Student: The target is an MSP domain-containing protein from Thermoprotei, possibly just one domain of it: MGVPEISIERTRSGIRITNRSRDRVRIISVSLSYRYTVASTSSRSDQPYASRIGSEKSSLMRDLDPGSSIDIDFDLPEMLVSAEVVVERGKERHVVSRSFV

The starting binder is a nanobody: EVQLVESGGGLVQPGGSLTLSCAASGFPFSKSQMAWYRQAPGKKRELVAYINSDGSTDYMDSVKGRFTISRDNAKNSVYLQMNSLRAEDTAVYYCAKIFLYVNGGGTSAATYWGQGTLVTVSS

Modelled complex:
Amino acid sequence: MGVPEISIERTRSGIRITNRSRDRVRIISVSLSYRYTVASTSSRSDQPYASRIGSEKSSLMRDLDPGSSIDIDFDLPEMLVSAEVVVERGKERHVVSRSFV
Amino acid sequence: EVQLVESGGGLVQPGGSLTLSCAASGFPFSKSQMAWYRQAPGKKRELVAYINSDGSTDYMDSVKGRFTISRDNAKNSVYLQMNSLRAEDTAVYYCAKIFLYVNGGGTSAATYWGQGTLVTVSS
């Protein structure tokens, strides 16, 4: 079997993962990458802020029937850069990724 | 410095009620996702109730209909109204700032925790 058809869509509060395949799958984990701004700790006066990339992984182990969705809320939804979902169908694991930039 | 200070715990009879409060400081509270967790003796800490910045909520199944999470952005506070309390609700309750929440049950990542407030439900 090939990679299950999983869509990853941005929502107002984070992302929505939808199982668009005809098979029940298990969502093993989700990793979100995001950009954030911090006050600079540099002594340089012309750089008061710095941009950083963070990531957060969450283990779900959640079954998802065909056509069903999981909503994931994120603290900084407008700063999301990408999502990576590990999905299992049968005995095989697959990675599905989406860039939002 | 981020601070989360819980209060309102105590001893209560089964069937009784308590309101927990959490005063937050050190971060943009009105844009933050907040939650209550609890940890019973010998058990892992578990999510009880979640509230997003827009006021939407989620609850673990065993407390649905009995507990209500709410927030007051003017006071930088989150609350847990606990009604119809049972012995199994006995735990230390923690306020937390949530970074990521998976809707539909209990999976979350918290960035900051309070010190906890003890709730004992005993006859």
């Amino acid at each position: 079997m090939g990679v299950p058809e999983i869509s990853i869509e941005r929502t107002r509060s984070g992302i929505r993962i939808t199982n668009r395949s005809r098979d029940r799958v298990r969502i093993i984990s989700v990793s979100l990458s995001y950009r954030y701004t911090v006050a600079s700790t540099s002594s340089r006066s012309d750089q008061p802020y710095a941009s950083r990339i963070g990531s957060e992984k969450s283990s779900l182990m959640r079954d998802l029937d065909p056509g069903s969705s999981i909503d994931i809320d994120f603290d900084l939804p407008e700063m999301l850069v990408s999502a990576e979902v590990v999905v299992e169908r049968g005995k095989e694991r697959h990675v599905v990724s989406r860039s939002f930039v | 410095e981020v601070q989360l200070v819980e209060s309102g715990g105590g001893l209560v009879q089964p069937g009784g009620s308590l309101t927990l409060s959490c005063a937050a400081s050190g971060f943009p509270f009105s844009k933050s996702q907040m939650a209550w967790y609890r940890q019973a003796p010998g058990k892992k800490r578990e999510l009880v109730a979640y509230i997003n910045s827009d006021g939407s909520t989620d609850y673990m199944d065993s407390v649905k209909g009995r507990f209500t999470i709410s927030r007051d952005n003017a006071k930088n506070s989150v609350y847990l109204q606990m009604n119809s309390l049972r012995a199994e609700d006995t735990a230390v309750y923690y306020c937390a700032k949530i970074f990521l929440y998976v809707n539909g049950g209990g999976t979350s990542a918290a960035t900051y925790w309070g010190q906890g407030t003890l709730v004992t439900v005993s006859s």

Where do they meet?

Tutor: The structures and binding effects are all computed, not measured, and numbering runs sequentially along each chain rather than by an antibody scheme. The binder's CDR3 pairs backbone to backbone with target Asp71, Asp73 and Asp75, along a strand and the loop after it. Its side chains rest on target Leu32, Tyr34, Glu56, Leu60, Ile72 and Phe74, while CDR1 and CDR2 gather around target Asp73.

Student: What does Gly104Trp do in CDR3?

Tutor: The glycine only grazes target Arg62. The replacement is predicted to weaken binding greatly, leaving no reliable pose. The loop may need glycine's flexibility, or lack room for a ring.

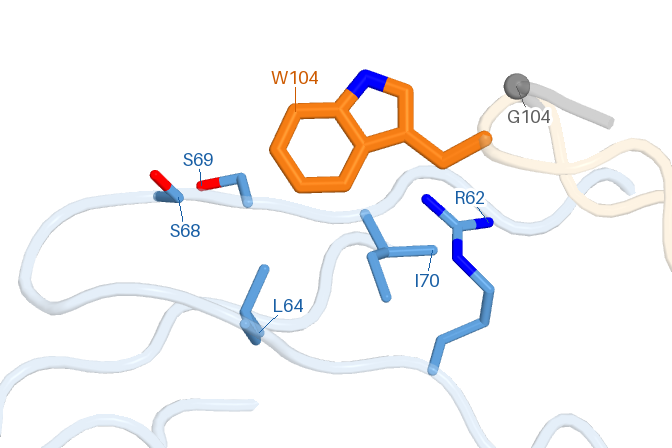
Gly104Trp near target Arg62 and Ile70, with the old residue gray, the new one orange and the target blue. Only one of the repeated predictions is pictured each time, with dashes for its possible hydrogen bonds; the text counts only contacts that most of the models share.

Student: And Gly105Trp, next door?

Tutor: This glycine also brushes target Arg62. Predicted binding falls sharply, and the binder has no dependable placement. Perhaps the loop turns in a way that suits only glycine.

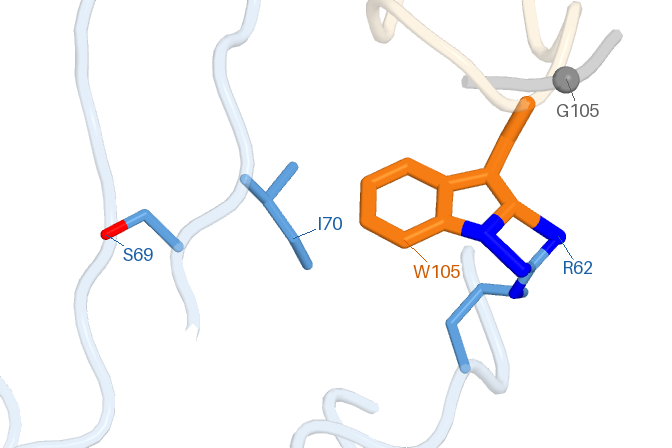
Gly105Trp with target Arg62, Ser69 and Ile70.

Student: What about the smaller Gly105Ala?

Tutor: At the same spot by target Arg62, this is expected to weaken binding severely, again without a trustworthy pose. Alanine adds just a methyl group, which suggests a strict limit on backbone shape or space.

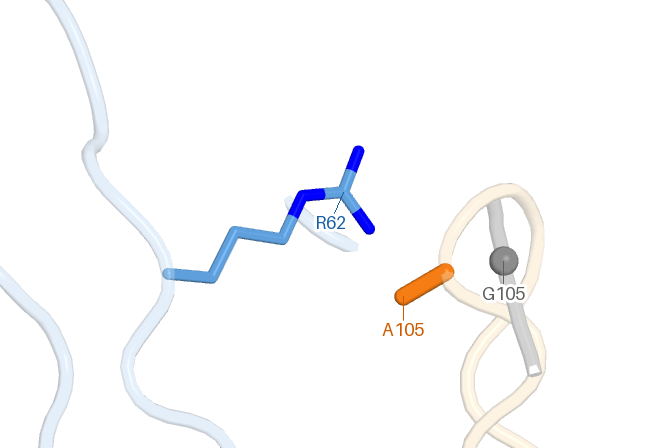
Gly105Ala beside target Arg62.

Student: How does Val102Leu fare?

Tutor: This CDR3 valine rests on target Leu60 and Ile72. The candidate is predicted to bind far more weakly, and its pose is uncertain. Valine branches close to the backbone and favors strands, so the longer leucine may fit poorly despite being hydrophobic too.

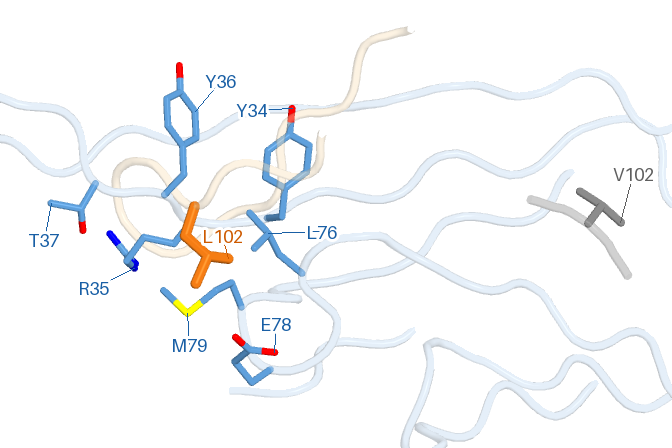
Val102Leu laid onto the earlier design's pose, with target Tyr34, Tyr36 and Leu76.

Student: What about Gln33Phe in CDR1?

Tutor: The glutamine lies against target Asp73 and Phe74 and hydrogen-bonds to the latter's backbone. The replacement is predicted to strengthen binding, so this becomes the working design. Phe33 gives up the hydrogen bond but touches target Asp73, Phe74 and Asp75, while binder Phe99 stops packing against Asp75. The gain may reflect removal of an ill-suited polar amide more than anything the ring adds.

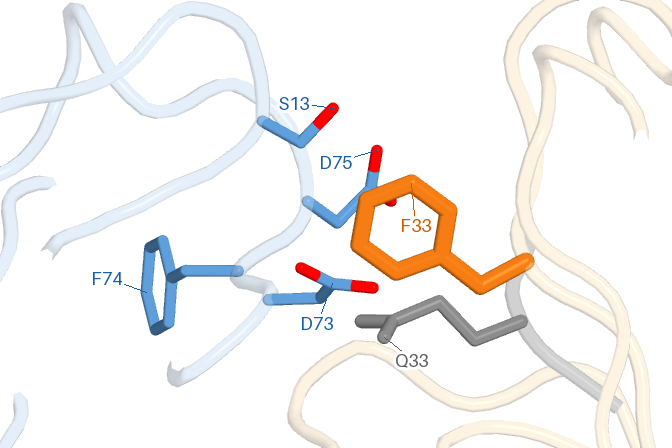
Gln33Phe with target Ser13, Asp73, Phe74 and Asp75.

Student: And Asn52Glu in CDR2?

Tutor: The asparagine hydrogen-bonds to target Asp73. Modelled binding weakens drastically, with no convincing pose. Glutamate probably hurts by putting a negative charge where the aspartate had a hydrogen-bond donor.

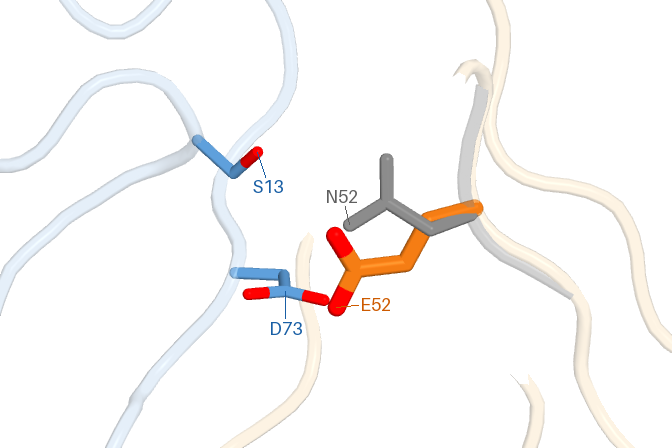
Asn52Glu laid onto the earlier design's pose, with target Ser13 and Asp73.

Student: What does Val102Leu do with Phe33 present?

Tutor: It again replaces the valine lying on target Leu60 and Ile72. Once more, a large weakening is predicted and no pose is secure, supporting the idea that shape matters here.

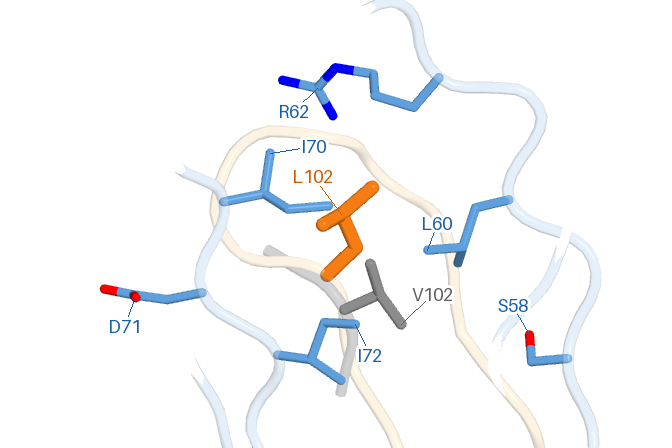
Val102Leu with target Ser58, Leu60 and Ile72.

Student: How about Tyr101Phe in CDR3?

Tutor: The tyrosine shares a backbone-to-backbone hydrogen bond with target Asp73. Removing its hydroxyl is predicted to weaken binding greatly and leaves the pose in doubt. The contacts don't explain this, since phenylalanine offers the same backbone.

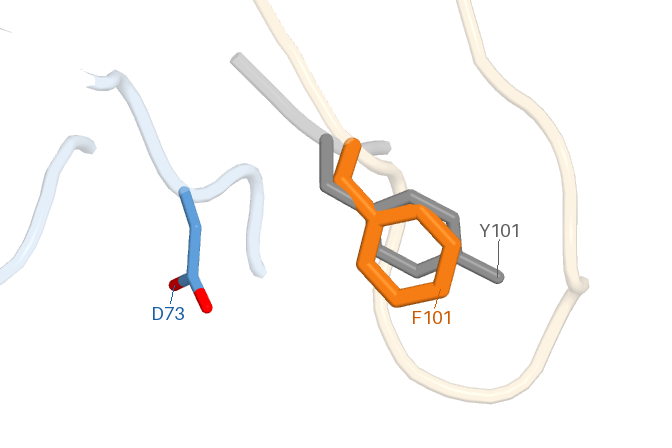
Tyr101Phe beside target Asp73.

Student: And Tyr101Arg?

Tutor: This puts a positive charge on the residue paired with target Asp73. Computed binding is much weaker, with no reliable pose. A nearby acid apparently cannot make up for losing tyrosine.

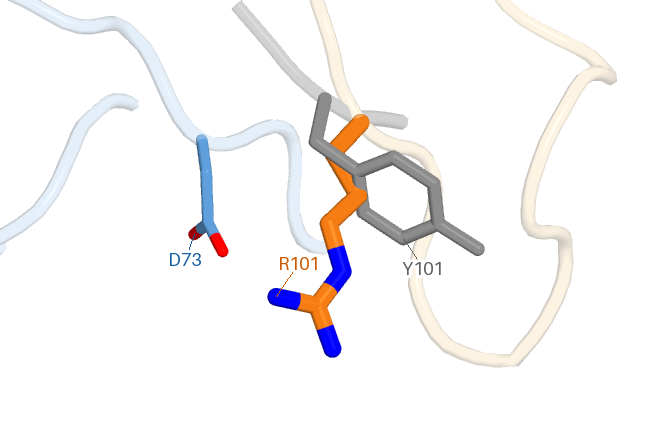
Tyr101Arg beside target Asp73.

Student: What happens with Lys31Arg in CDR1?

Tutor: The lysine makes only glancing contact with target Asp75. Arginine is predicted to strengthen binding and joins Phe33 in the working design. It has no lasting contact with the target, so the gain is unexplained.

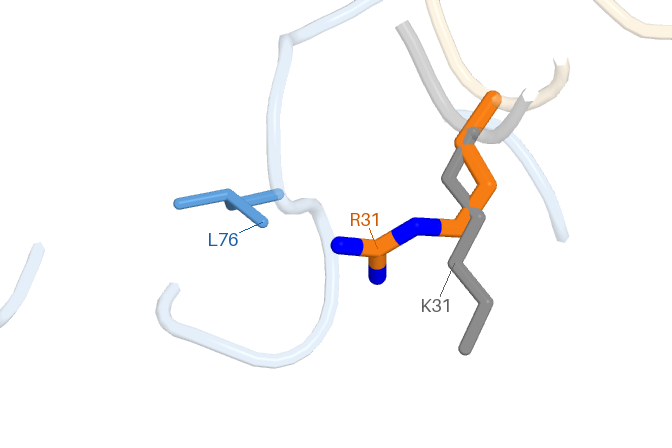
Lys31Arg with target Leu76.

Student: And Asn103Trp in CDR3?

Tutor: The asparagine's backbone hydrogen-bonds to target Arg62 and Asp71. Its side chain lies against Asp71 and bonds to that residue's backbone and to target Asp73. Predicted binding strengthens, and the working design takes on Trp103. The side-chain bond to Asp71 goes, but the other contacts stay and packing extends to Asp73. The indole probably helps by offering a broad surface while still donating a hydrogen bond.

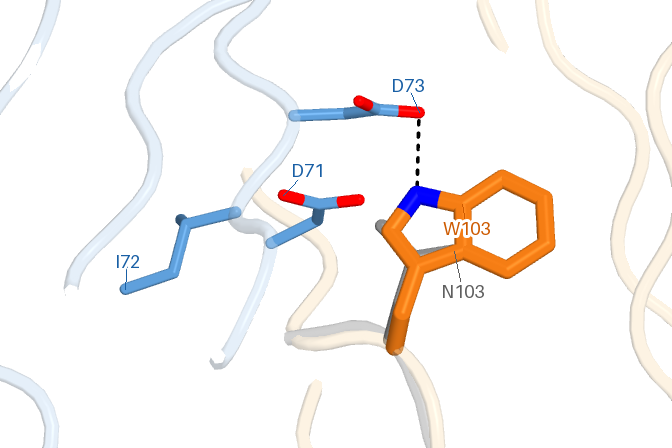
Asn103Trp with target Asp71, Ile72 and Asp73.

Student: How does Trp103Arg compare?

Tutor: The tryptophan covers target Asp71 and Asp73 and hydrogen-bonds to the latter. Arginine is predicted to weaken binding. It forms a salt bridge with Asp73 but no longer packs against it, and binder Asn52 loses its bond to that aspartate. The charge pairing seems not to repay those losses.

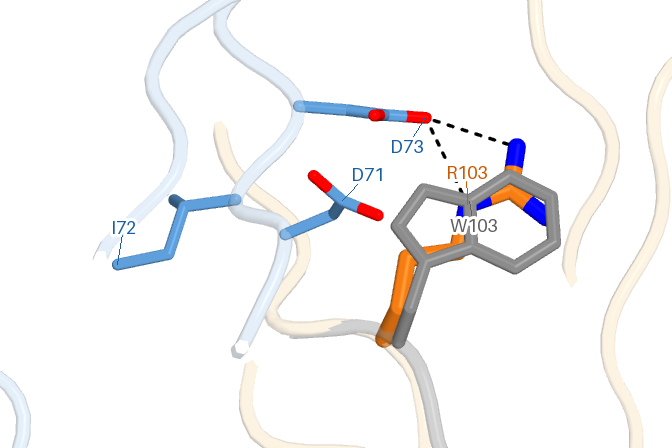
Trp103Arg with target Asp71, Ile72 and Asp73.

Student: What about Tyr50Phe in CDR2?

Tutor: The tyrosine leans on target Asp73 and hydrogen-bonds to it. A steep drop in binding is predicted. Phe50 hardly reaches the aspartate, so the hydroxyl probably anchors this contact. A new salt bridge between binder Arg31 and target Glu78 does not compensate.

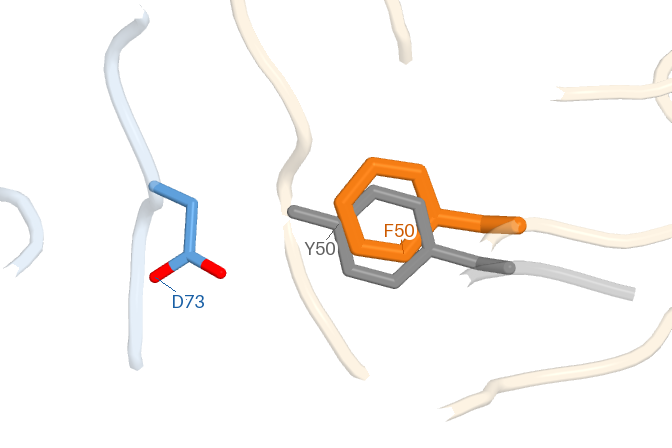
Tyr50Phe beside target Asp73.

Student: And Leu100Val in CDR3?

Tutor: In the working design, the leucine sits against target Glu56, Ile72 and Phe74. Valine is expected to weaken binding. It keeps the other two contacts but loses Ile72, probably because it is too short.

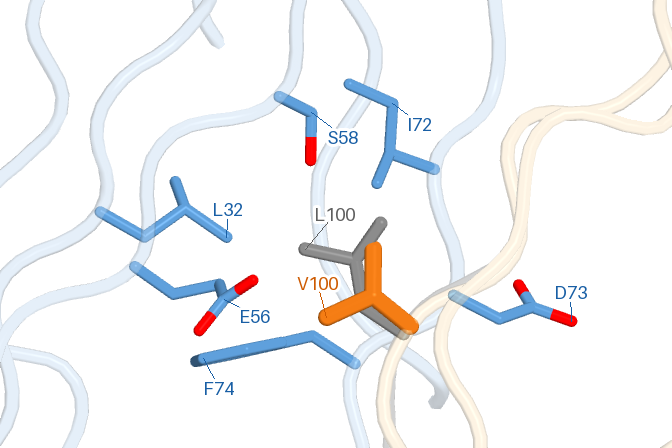
Leu100Val with target Leu32, Glu56, Ile72 and Phe74.

Student: What does Phe33Gly do?

Tutor: It removes the ring lying on target Asp73, Phe74 and Asp75. Predicted binding is essentially unchanged, and the working design keeps Phe33. Glycine makes no stable target contact, while binder Leu100 picks up target Leu32. That may compensate, or the ring may contribute little beyond taking glutamine's place.

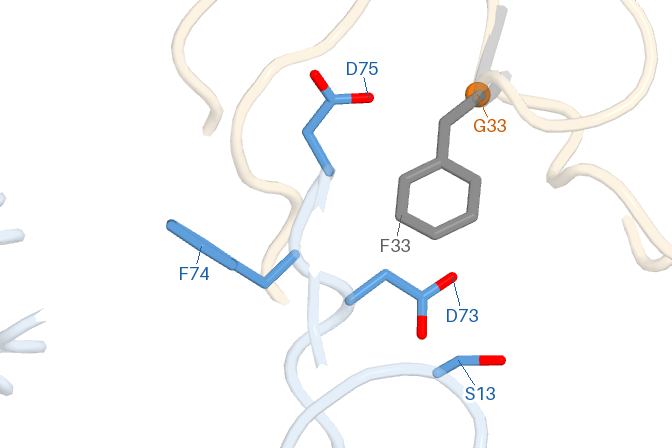
Phe33Gly with target Ser13, Asp73, Phe74 and Asp75.

Student: How about Trp103Ser?

Tutor: The indole spans target Asp71 and Asp73. Exchanging it for serine weakens modelled binding. Ser103 keeps the backbone bonds and adds a bond to Asp71's backbone, but loses Asp73, and binder Phe33 leaves target Asp75. This again suggests that covering Asp73 matters.

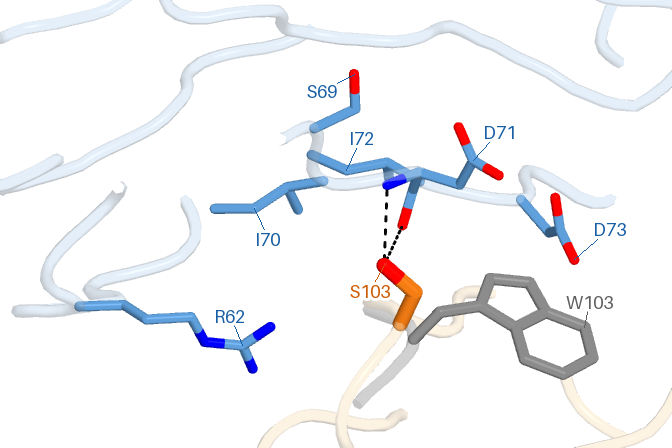
Trp103Ser with target Arg62, Asp71 and Asp73.

Student: And Tyr101Lys?

Tutor: The tyrosine pairs with the backbone of target Asp73. Lysine is predicted to weaken binding severely, and no credible pose emerges. As with arginine, a flexible positive side chain seems a poor substitute.

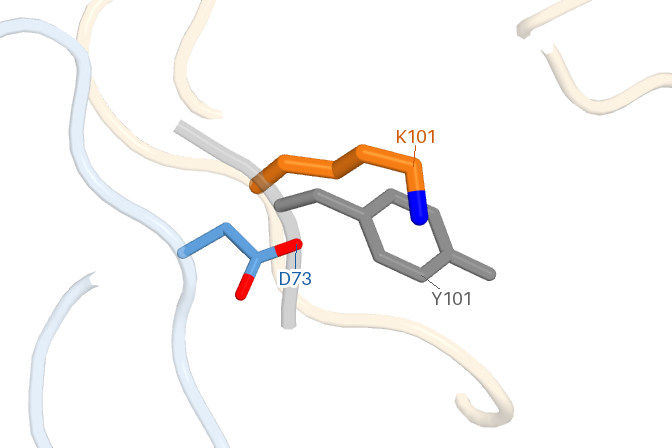
Tyr101Lys beside target Asp73.

Student: What about Tyr101Ala?

Tutor: This trims the same partner of target Asp73 to a methyl group. Binding is expected to be far weaker. The pose shifts and Ala101 only skims Asp73. Binder Asn52 loses its bond to that aspartate, and binder Trp103 loses its backbone bond and packing with target Asp71. Tyrosine, hydroxyl included, may help hold CDR3 in its pairing shape.

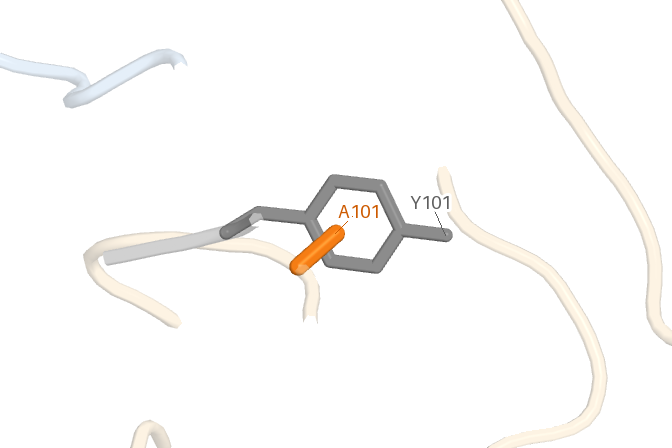
Tyr101Ala, with the old binder laid onto the new pose and no target residue close enough to draw.

Student: How does Lys97Asp fare?

Tutor: This CDR3 lysine forms a salt bridge with target Asp75. Reversing its charge is predicted to weaken binding greatly, leaving no dependable pose. Repulsion likely replaces the attraction.

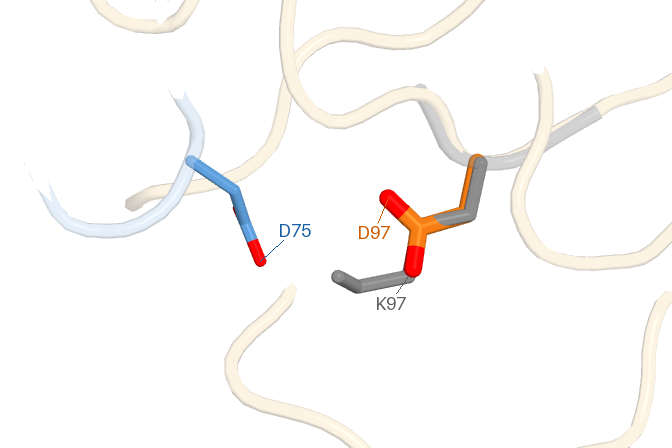
Lys97Asp laid onto the earlier design's pose, with target Asp75.

Student: Which candidate ranks highest overall?

Tutor: The one carrying Lys31Arg, Gln33Phe and Asn103Trp, which has a confidently modelled interface and is predicted to bind far more strongly than the start. Its sequence is: EVQLVESGGGLVQPGGSLTLSCAASGFPFSRSFMAWYRQAPGKKRELVAYINSDGSTDYMDSVKGRFTISRDNAKNSVYLQMNSLRAEDTAVYYCAKIFLYVWGGGTSAATYWGQGTLVTVSS

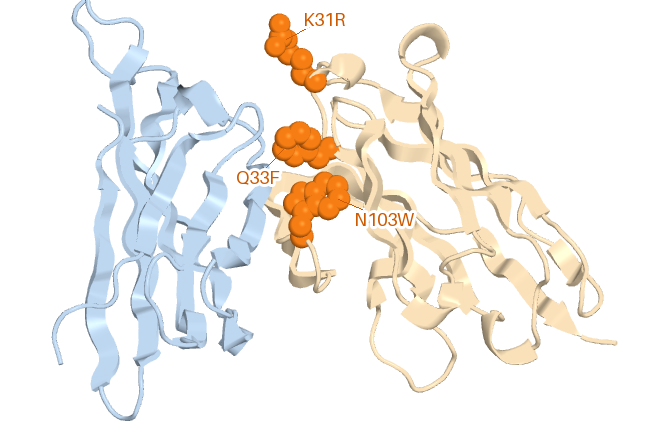
The final complex, with the target pale blue, the binder pale orange and side chains that differ from the start as orange spheres.

Student: So what does this target want from a binder?

Tutor: The predictions favor a CDR3 that pairs with the backbone from target Asp71 to Asp75, with suitable partners for the acidic side chains. That means hydrogen-bond donors at binder Tyr50 and Asn52, a broad ring that also donates at Trp103, all facing target Asp73, and a positive binder Lys97 facing target Asp75.

For the hydrophobic patch alongside, they favor the binder's Leu100 for reach and Val102 for shape, next to Phe99, which packs widely but is never varied. Binder Tyr101, Gly104 and Gly105 are best kept, though their contacts look modest. Arginine is preferred to lysine at binder position 31 for unclear reasons, and position 33 accepts phenylalanine or glycine about equally.

They argue against placing acids opposite the target's aspartates, removing the hydroxyl from binder Tyr50 or Tyr101, adding side chains to those two glycines, and assuming that any positive charge near an aspartate will help.